Nanobody variants against a polyhydroxyalkanoic acid system protein

A methionine on a loop lies at the centre of the binding site on this target, a polyhydroxyalkanoic acid system protein from Myxococcota. Around it are a strand, a second loop and a helical stretch rich in phenylalanine. Every structure and outcome described here comes from computational prediction, with nothing measured in a laboratory.

Target sequence: MKTHKIPHDLDLDLAKLAARKAAEAYGERFAEYNYKANWVRDDRVELSFEVMGKRLDGAMTVKPRQLDLELDVPFMFRPFQSKAISLIEREALSWIEKARKGELS

Starting nanobody (VHH) sequence: EVQLVESGGGLVQPGRSLTLSCAASGFAVRDHVIGWYRQAPGKQRELVAAILRSSTNYADSVKGRFTISRDNAKNSIYLQMNSLRPEDTALYYCAAFFSSDFRRYWGQGTQVTVSS

Here is the predicted structure of the unmutated complex.
């Protein structure tokens, strides 16, 4: 499993808050995929989805200057792995920007 | 515009066979995870079969009886349903998963009824 690193320039507590807000916001959007977010530590959330009969599992760790993304992509979905990583990174950068602007609500 | 149009449903006797078709437009089936779901009255929608390239995934309840296939030239997928049972009675939906926006797109469904 390869770790993908997404840099951020937020204060660590703000980065953790942004991650919490993001995980909450996606609960409704991804409900049809049996989306689950389980905070196993203050700085780490485990994520899972079910898409077309396959589980996709991942984790995000909030570090002082980066987010570490881990994905366990099933063989069937491997052709989409780079697209999935790009989409997740785009979403993460959007949340980092919201946090920077004080718009987390 | 993404469209999925199912056809081939109907009333059949137990033990018989039926082939469902799903014609796609607005995207190429060869580039997406595409498959079949079904929903029986009073039950949740469940995956039946999915295909991407040469990889397939089947629900345990249909393995050995149902076969999913893809025809890239006709931009279509099919579900061959053999040895049909009354419990296969359901509304069958074609669905395509788009990794670009993380969404599933659905057809309108075609009814399969297996009854004496």
């Amino acid at each position: 499993m390869k770790t993908h690193k997404i840099p951020h320039d937020l204060d660590l507590d703000l980065a953790k808050l942004a991650a919490r807000k993001a995980a909450e916001a996606y609960g409704e959007r991804f409900a049809e995929y049996n989306y689950k977010a389980n905070w196993v530590r203050d700085d780490r959330v485990e994520l899972s989805f079910e898409v077309m009969g396959k589980r996709l599992d991942g984790a995000m760790t909030v570090k002082p200057r980066q987010l570490d993304l881990e994905l366990d992509v099933p063989f069937m979905f491997r052709p989409f792995q780079s697209k999935a990583i790009s989409l997740i990174e785009r979403e993460a950068l959007s949340w980092i920007e919201k946090a920077r602007k004080g718009e987390l609500s | 515009e993404v469209q999925l149009v199912e056809s081939g449903g109907g009333l059949v006797q137990p033990g018989r066979s039926l082939t469902l078709s799903c014609a796609a437009s607005g995207f190429a089936v060869r580039d997406h995870v595409i498959g079949w779901y079904r929903q029986a009255p009073g039950k949740q929608r469940e995956l039946v079969a999915a295909i991407l390239r040469s990889s397939t995934n089947y629900a345990d309840s249909v393995k050995g009886r149902f076969t999913i296939s893809r025809d890239n030239a006709k931009n279509s997928i099919y579900l061959q349903m053999n040895s049909l049972r009354p419990e296969d009675t359901a509304l069958y939906y074609c669905a395509a998963f788009f990794s670009s926006d993380f969404r599933r797109y659905w057809g309108q469904g075609t009814q399969v009824t297996v009854s004496s």

Residues are numbered sequentially along each chain, not by an antibody scheme. In the starting model, the target's Met52 is surrounded by the binder's Val33, Tyr37, Leu47, Ala50, Phe97 and Arg104. The binder's CDR2 lies against the target's Met76, Pro79 and Phe80, while CDR3 reaches both Phe80 and the loop carrying Phe30, Glu32 and Tyr33. Each variant has one mutation in the binder and is compared with the parent, meaning the best design up to that point.

Valine in place of Ser99, in CDR3, is predicted to be strongly beneficial. Serine contacts the target's Phe80, whereas valine reaches both Phe80 and Lys83. A branched hydrocarbon probably suits the aromatic ring and the aliphatic stem of the lysine better than a small polar side chain does. This variant becomes the parent.

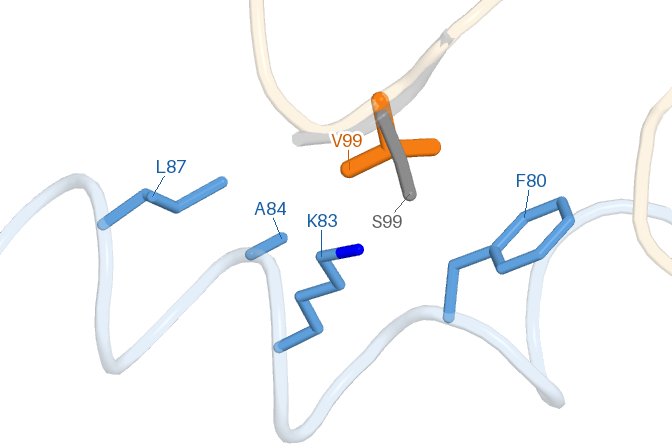
Valine in place of Ser99 near the target's Phe80, Lys83, Ala84 and Leu87, with the old side chain gray, the new one orange and target residues blue. Each close-up shows one of several predicted models, with close polar atoms joined by dashes; the description keeps to bonds found in a majority of the models.

With phenylalanine in place of Gly35, in CDR1, the modelled interface deteriorates sharply. Glycine only grazes the target's Met52, and the new ring rests against it. Some contacts form elsewhere, but the binder's Tyr37 loses Met52, while its Leu52 and Asn57 no longer pack against the target's Pro79 and Lys83's distant neighbour in sequence, Lys54, respectively. The ring seems to take up room that the methionine needs, shifting the surrounding interface. Gly35 stays.

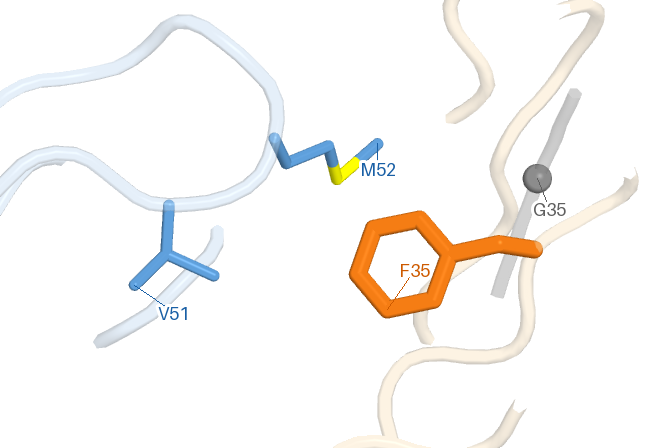
Phenylalanine in place of Gly35, beside the target's Val51 and Met52.

Isoleucine in place of Thr56, in CDR2, is predicted to be neutral. Both side chains make only glancing contact with the target's Met76, so the added hydrophobic surface apparently has little to settle against. The parent keeps its threonine.

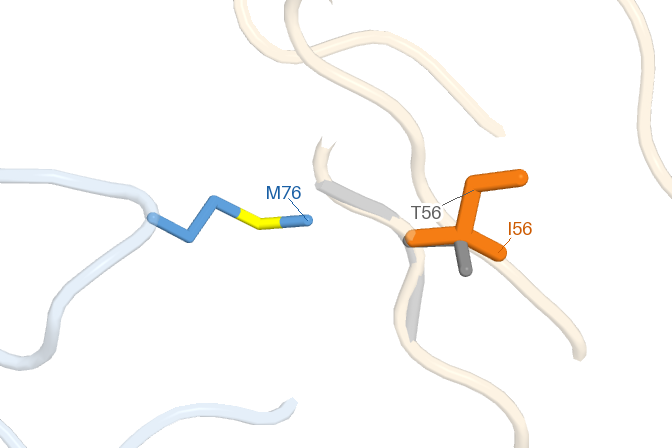
Isoleucine in place of Thr56, with the target's Met76.

The variant with proline in place of Phe102, in CDR3, is predicted to bind much more weakly. In the parent, this phenylalanine nestles among the target's Phe30, Tyr33 and Phe49, and also forms a backbone hydrogen bond with that tyrosine. The variant cannot be placed reliably on the target, so its contacts are unknown. Proline removes the aromatic ring, lacks an amide hydrogen and restricts the backbone, and any of these could contribute. The mutation is dropped.

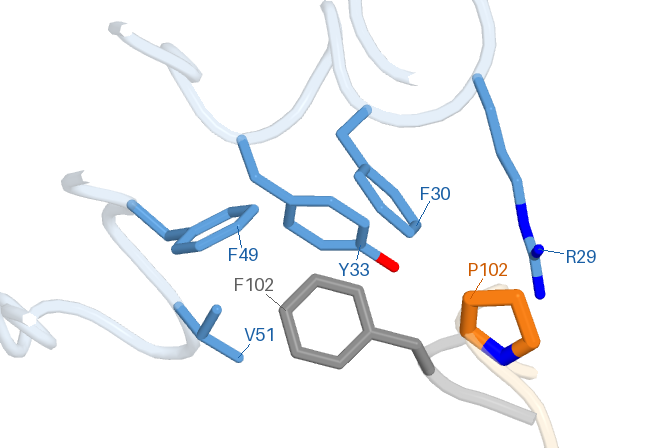
Proline in place of Phe102, laid onto the parent's pose near the target's Phe30, Tyr33 and Phe49.

Tyrosine in place of Ala95, at the base of CDR3, is predicted to be very harmful. The alanine sits just within reach of the target's Met52, and with tyrosine the prediction yields no trustworthy arrangement of the two proteins. A likely reason is that the space beside the methionine can hold a methyl group but not a phenol ring. Ala95 is retained.

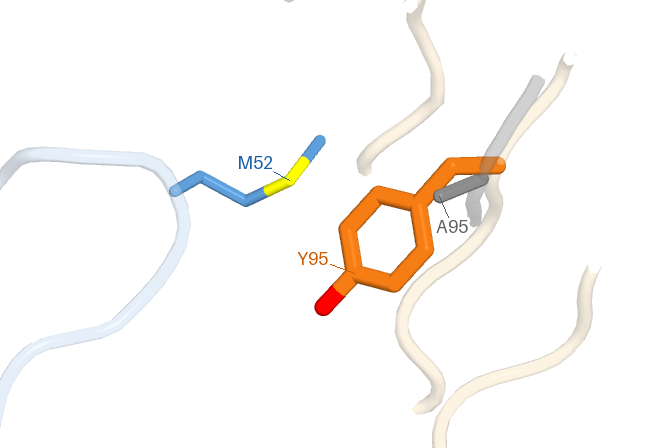
Tyrosine in place of Ala95, with the target's Met52.

For tyrosine in place of Ala50, in CDR2, the predicted effect is strongly deleterious. Alanine lies directly against the target's Met52, while the variant's position on the target is too uncertain to assign contacts. Crowding is again the plausible cause, as at binder positions 35 and 95: a small residue can serve an interface by leaving a hollow for the partner's side chain. The parent is unchanged.

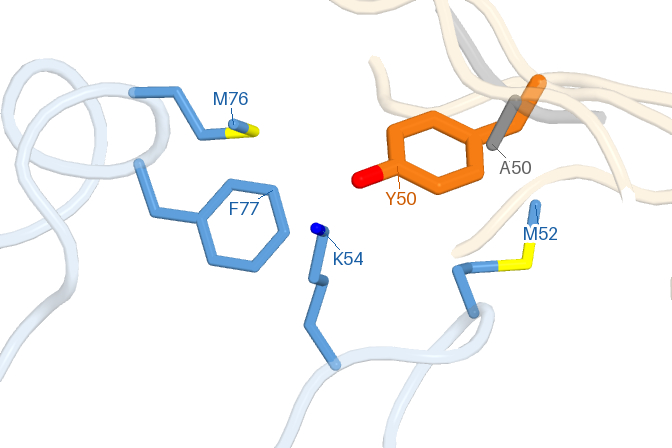
Tyrosine in place of Ala50, among the target's Met52, Lys54, Met76 and Phe77.

Histidine in place of Phe102 makes the modelled interface deteriorate greatly. Where phenylalanine joins the target's Phe30, Tyr33 and Phe49, histidine gives no dependable binding geometry. Unlike proline, it keeps a flat ring and an ordinary backbone, but it is smaller and much more polar than phenylalanine. Together, the two variants suggest that this aromatic cluster needs a large hydrophobic partner. Phe102 remains.

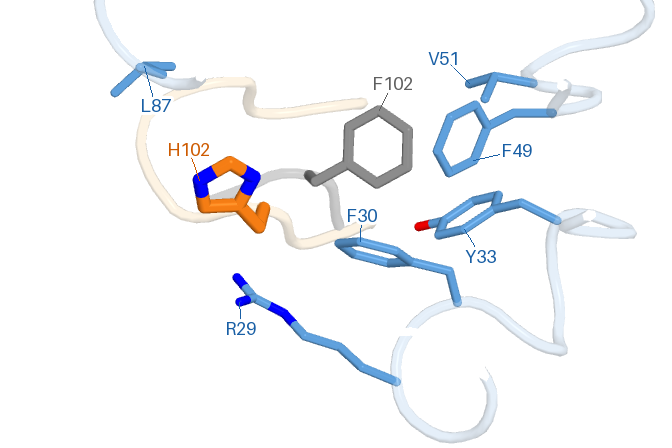
Histidine in place of Phe102, laid onto the parent's pose near the target's Phe30, Tyr33, Phe49 and Leu87.

Alanine in place of Val99 is predicted to be harmful. It still touches the target's Phe80 but gives up valine's contact with Lys83, leaving the same pattern as the original serine. Being nonpolar is apparently not enough here, and the side chain also needs some bulk to cover the helix surface. Valine is kept.

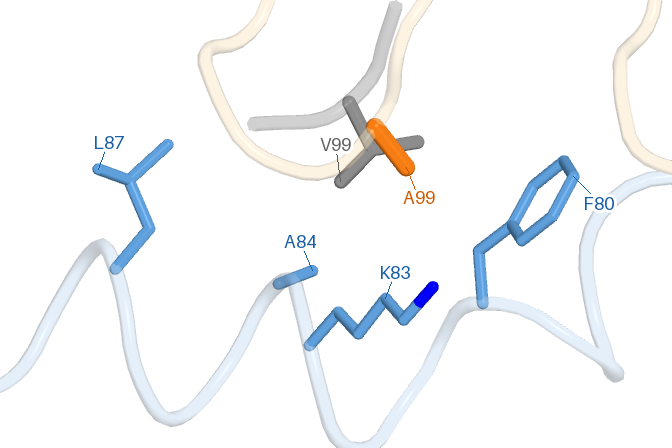
Alanine in place of Val99, facing the target's Phe80, Lys83, Ala84 and Leu87.

With lysine in place of Arg53, in CDR2, the modelled interface is about as good as before. Arginine leans on the target's Pro79, whereas lysine keeps the positive charge but finds no consistent partner. The proline contact therefore seems to contribute little. The mutation is not carried forward.

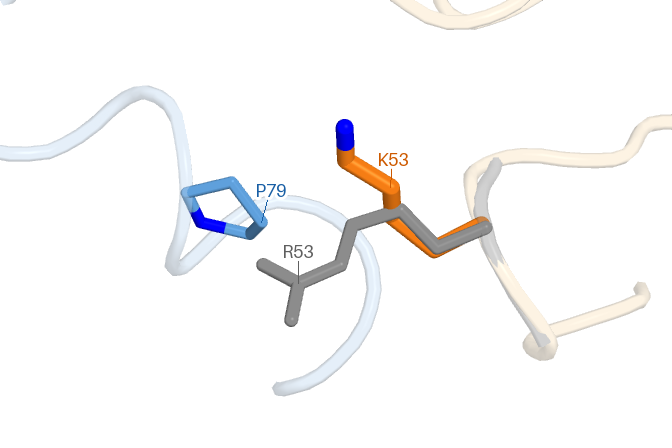
Lysine in place of Arg53, near the target's Pro79.

Leucine in place of Thr56 is predicted to be harmless, though it brings no gain. Leucine branches farther from the backbone than threonine or isoleucine, yet it too only brushes the target's Met76. Threonine stays in the parent.

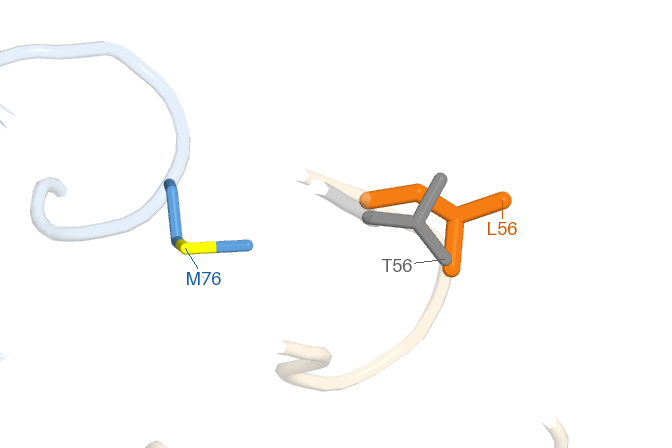
Leucine in place of Thr56, beside the target's Met76.

Threonine in place of Ile34, in CDR1, is predicted to be helpful. Either residue has only marginal contact with the target's Met52, so the direct contacts do not explain the result. Nearby, however, the binder's Val33 and Ala50 both gain contact with the target's Met76. This position usually points into the core of a nanobody, and a smaller side chain may let its neighbours settle differently against the target. The variant, carrying Thr34 and Val99, becomes the parent.

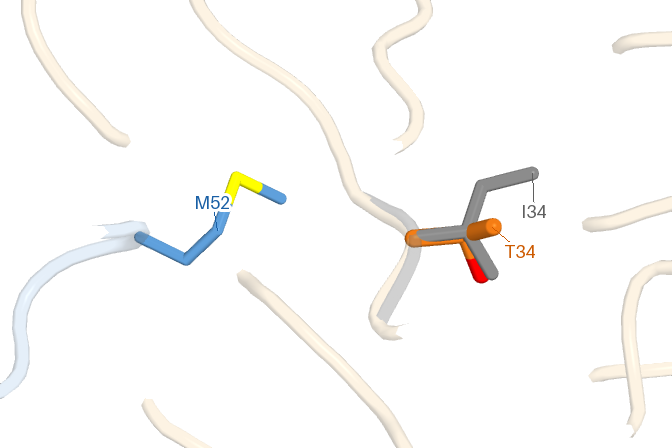
Threonine in place of Ile34, with the target's Met52.

With phenylalanine in place of the binder's Leu52, in CDR2, the modelled interface improves. Leucine touches the target's Met76, Pro79 and Phe80, and phenylalanine keeps only Pro79 and Phe80. The gain may come from a better match to those partners, since aromatic rings interact favorably with both proline rings and other aromatics. Phe52 joins Thr34 and Val99 in the new parent.

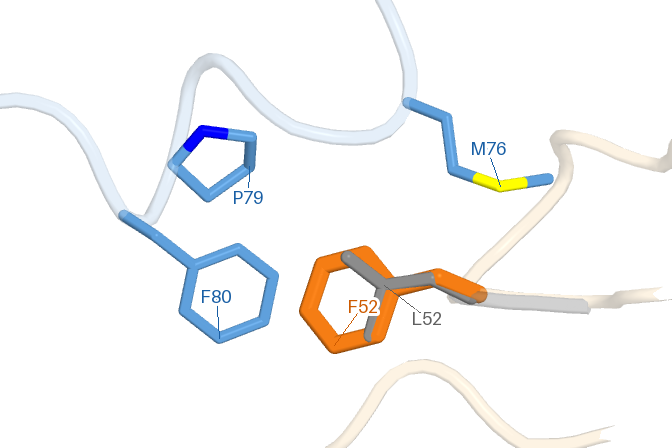
Phenylalanine in place of the binder's Leu52, near the target's Met76, Pro79 and Phe80.

The variant with tryptophan in place of His32, in CDR1, is predicted to bind more weakly. Histidine scarcely reaches the target's Phe80, while tryptophan lies against both Phe80 and Lys83. The added contact does not account for the loss, although the bulky indole may fit awkwardly on a surface that the binder's Phe52 and Val99 already approach. His32 is retained.

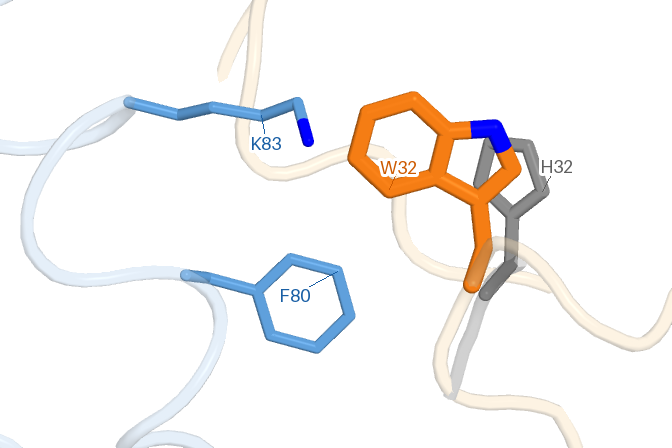
Tryptophan in place of His32, beside the target's Phe80 and Lys83.

Lysine in place of Thr56 is predicted to be neutral. Like threonine, it merely skims the target's Met76. That a charged side chain fares much as the hydrophobic ones do suggests a position facing mostly solvent. The parent stays as it is.

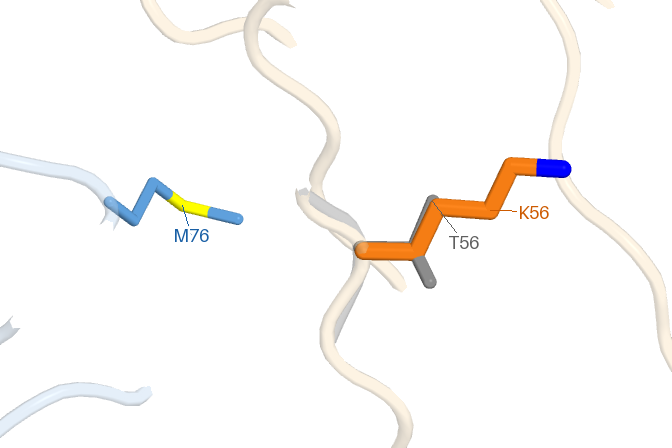
Lysine in place of Thr56, near the target's Met76.

Leucine in place of Phe97, in CDR3, is predicted to be highly deleterious. Both residues contact the target's Val51, Met52 and Phe77, although elsewhere the binder's Ser55 loses a contact with the target's Phe75. Such similar contacts hardly explain so large an effect. Leucine probably touches the same neighbours without filling the space between them, and it cannot pair with the target's Phe77 as an aromatic ring can. Phe97 is kept.

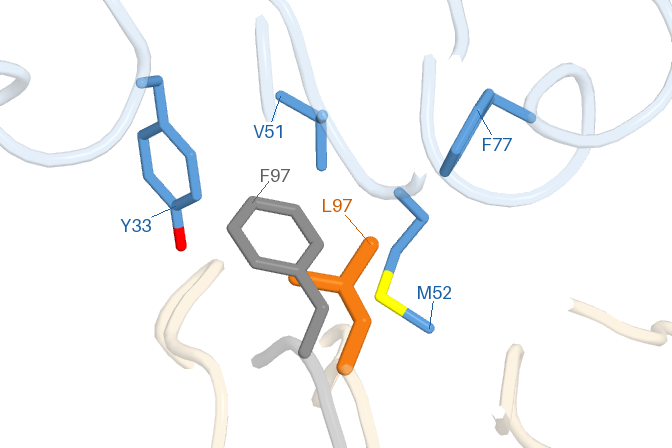
Leucine in place of Phe97, among the target's Tyr33, Val51, Met52 and Phe77.

Isoleucine in place of the binder's Val33, in CDR1, leaves the modelled interface essentially unchanged. Each contacts the target's Met52, Met76, Phe77 and Phe80, bridging the central loop and the helical stretch. There appears to be room for an extra carbon but no reward for it, and valine remains.

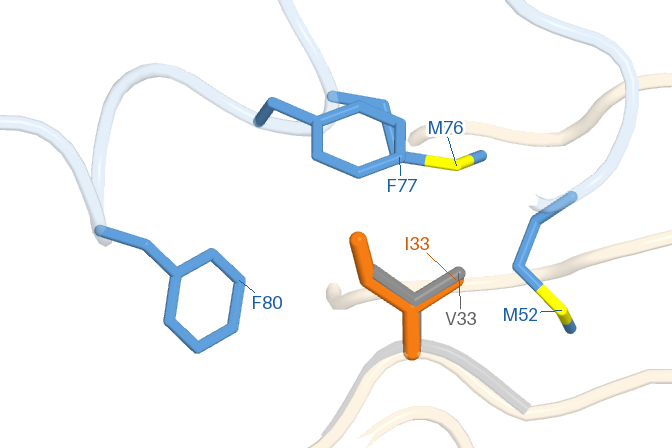
Isoleucine in place of Val33, among the target's Met52, Met76, Phe77 and Phe80.

Tyrosine in place of Arg103, in CDR3, is predicted to be neither helpful nor harmful. Neither side chain does more than graze the target's Tyr33. Elsewhere, the binder's Ser100 gains a backbone hydrogen bond with the target's Arg90, and the binder's Phe102 reaches the target's Leu87 while losing its backbone hydrogen bond with Tyr33. These shifts may offset one another. The parent keeps Arg103.

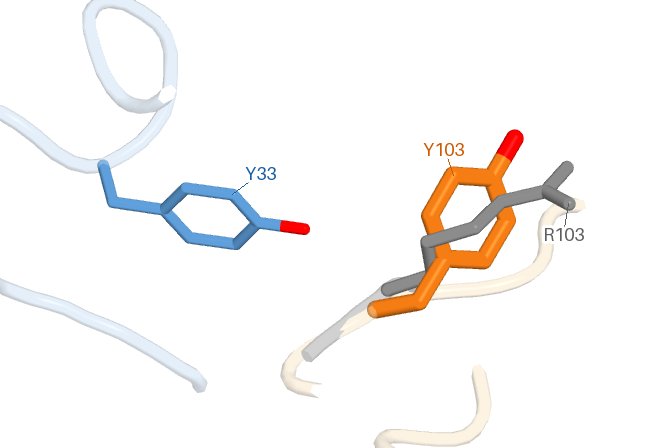
Tyrosine in place of Arg103, with the target's Tyr33.

For valine in place of Thr56, the predicted effect is neutral. The mutation exchanges a hydroxyl for a methyl group with little change of shape, and contact with the target's Met76 remains faint. The hydroxyl thus seems unimportant to the interface, and the mutation is not adopted.

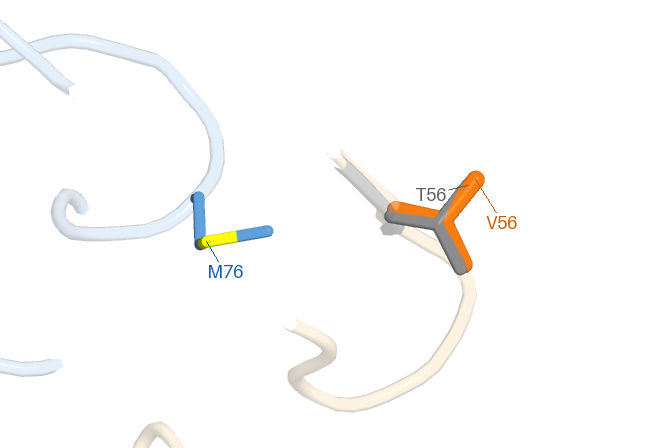
Valine in place of Thr56, beside the target's Met76.

With tyrosine in place of Val99, the nanobody is predicted to bind far more weakly. In the current parent, valine rests against the target's Phe80 alone. Tyrosine touches Phe80 and Lys83 and hydrogen-bonds to the lysine, but the binder's Ser55 loses the target's Phe75. The large ring may push the binder out of its preferred seat, at a cost that an exposed hydrogen bond cannot repay. Val99 stays.

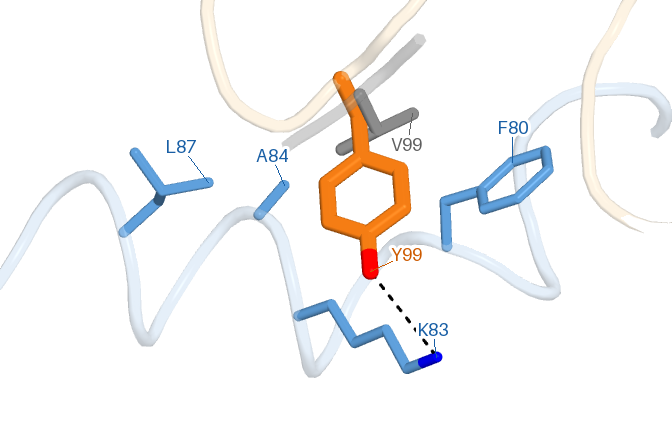
Tyrosine in place of Val99, facing the target's Phe80, Lys83, Ala84 and Leu87.

The best design of the series carries threonine in place of Ile34, phenylalanine in place of Leu52 and valine in place of Ser99. It is predicted to bind much more tightly than the starting nanobody, and its interface is modelled with confidence.

Final sequence: EVQLVESGGGLVQPGRSLTLSCAASGFAVRDHVTGWYRQAPGKQRELVAAIFRSSTNYADSVKGRFTISRDNAKNSIYLQMNSLRPEDTALYYCAAFFVSDFRRYWGQGTQVTVSS

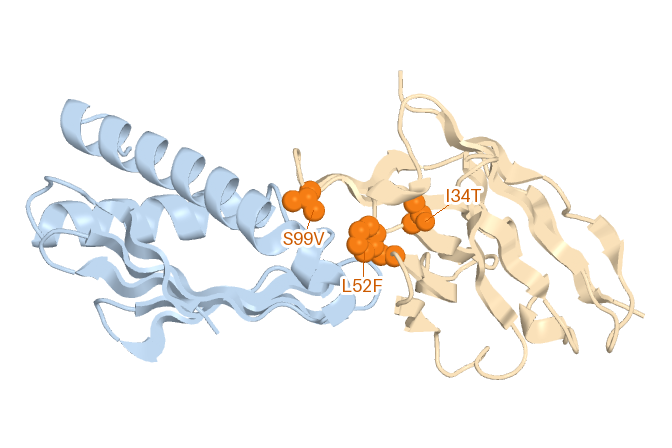
The whole final complex, with the target pale blue, the binder pale orange and the side chains of the binder's Thr34, Phe52 and Val99 as orange spheres.

Against this target, the predictions favor a binder that encloses Met52 in a hydrophobic pocket without crowding it. The binder's Val33, Tyr37, Leu47, Ala50 and Phe97 line that pocket. Position 97 does much better with phenylalanine than with leucine, position 33 accepts valine or isoleucine, and positions 35, 50 and 95 are best left small. Threonine is preferred to isoleucine at position 34, probably for an indirect reason.

Beyond the pocket, the predictions favor phenylalanine at binder position 102 for the target's Phe30, Tyr33 and Phe49, and phenylalanine at binder position 52 for the target's Pro79 and Phe80. Binder position 99 suits a compact, branched hydrophobic residue, with valine preferred to serine, alanine and tyrosine. In the final model, the binder's Asn57 hydrogen-bonds to the backbone of the target's Met52 and Gly53, and the binder's Arg104 forms a salt bridge with the target's Glu32, though no variant tests either residue. Binder positions 53, 56 and 103 tolerate the mutations tried without gaining from them. The changes to avoid in the binder, by these predictions, are bulky rings at positions 32, 35, 50, 95 and 99, and the loss of phenylalanine at 97 or 102.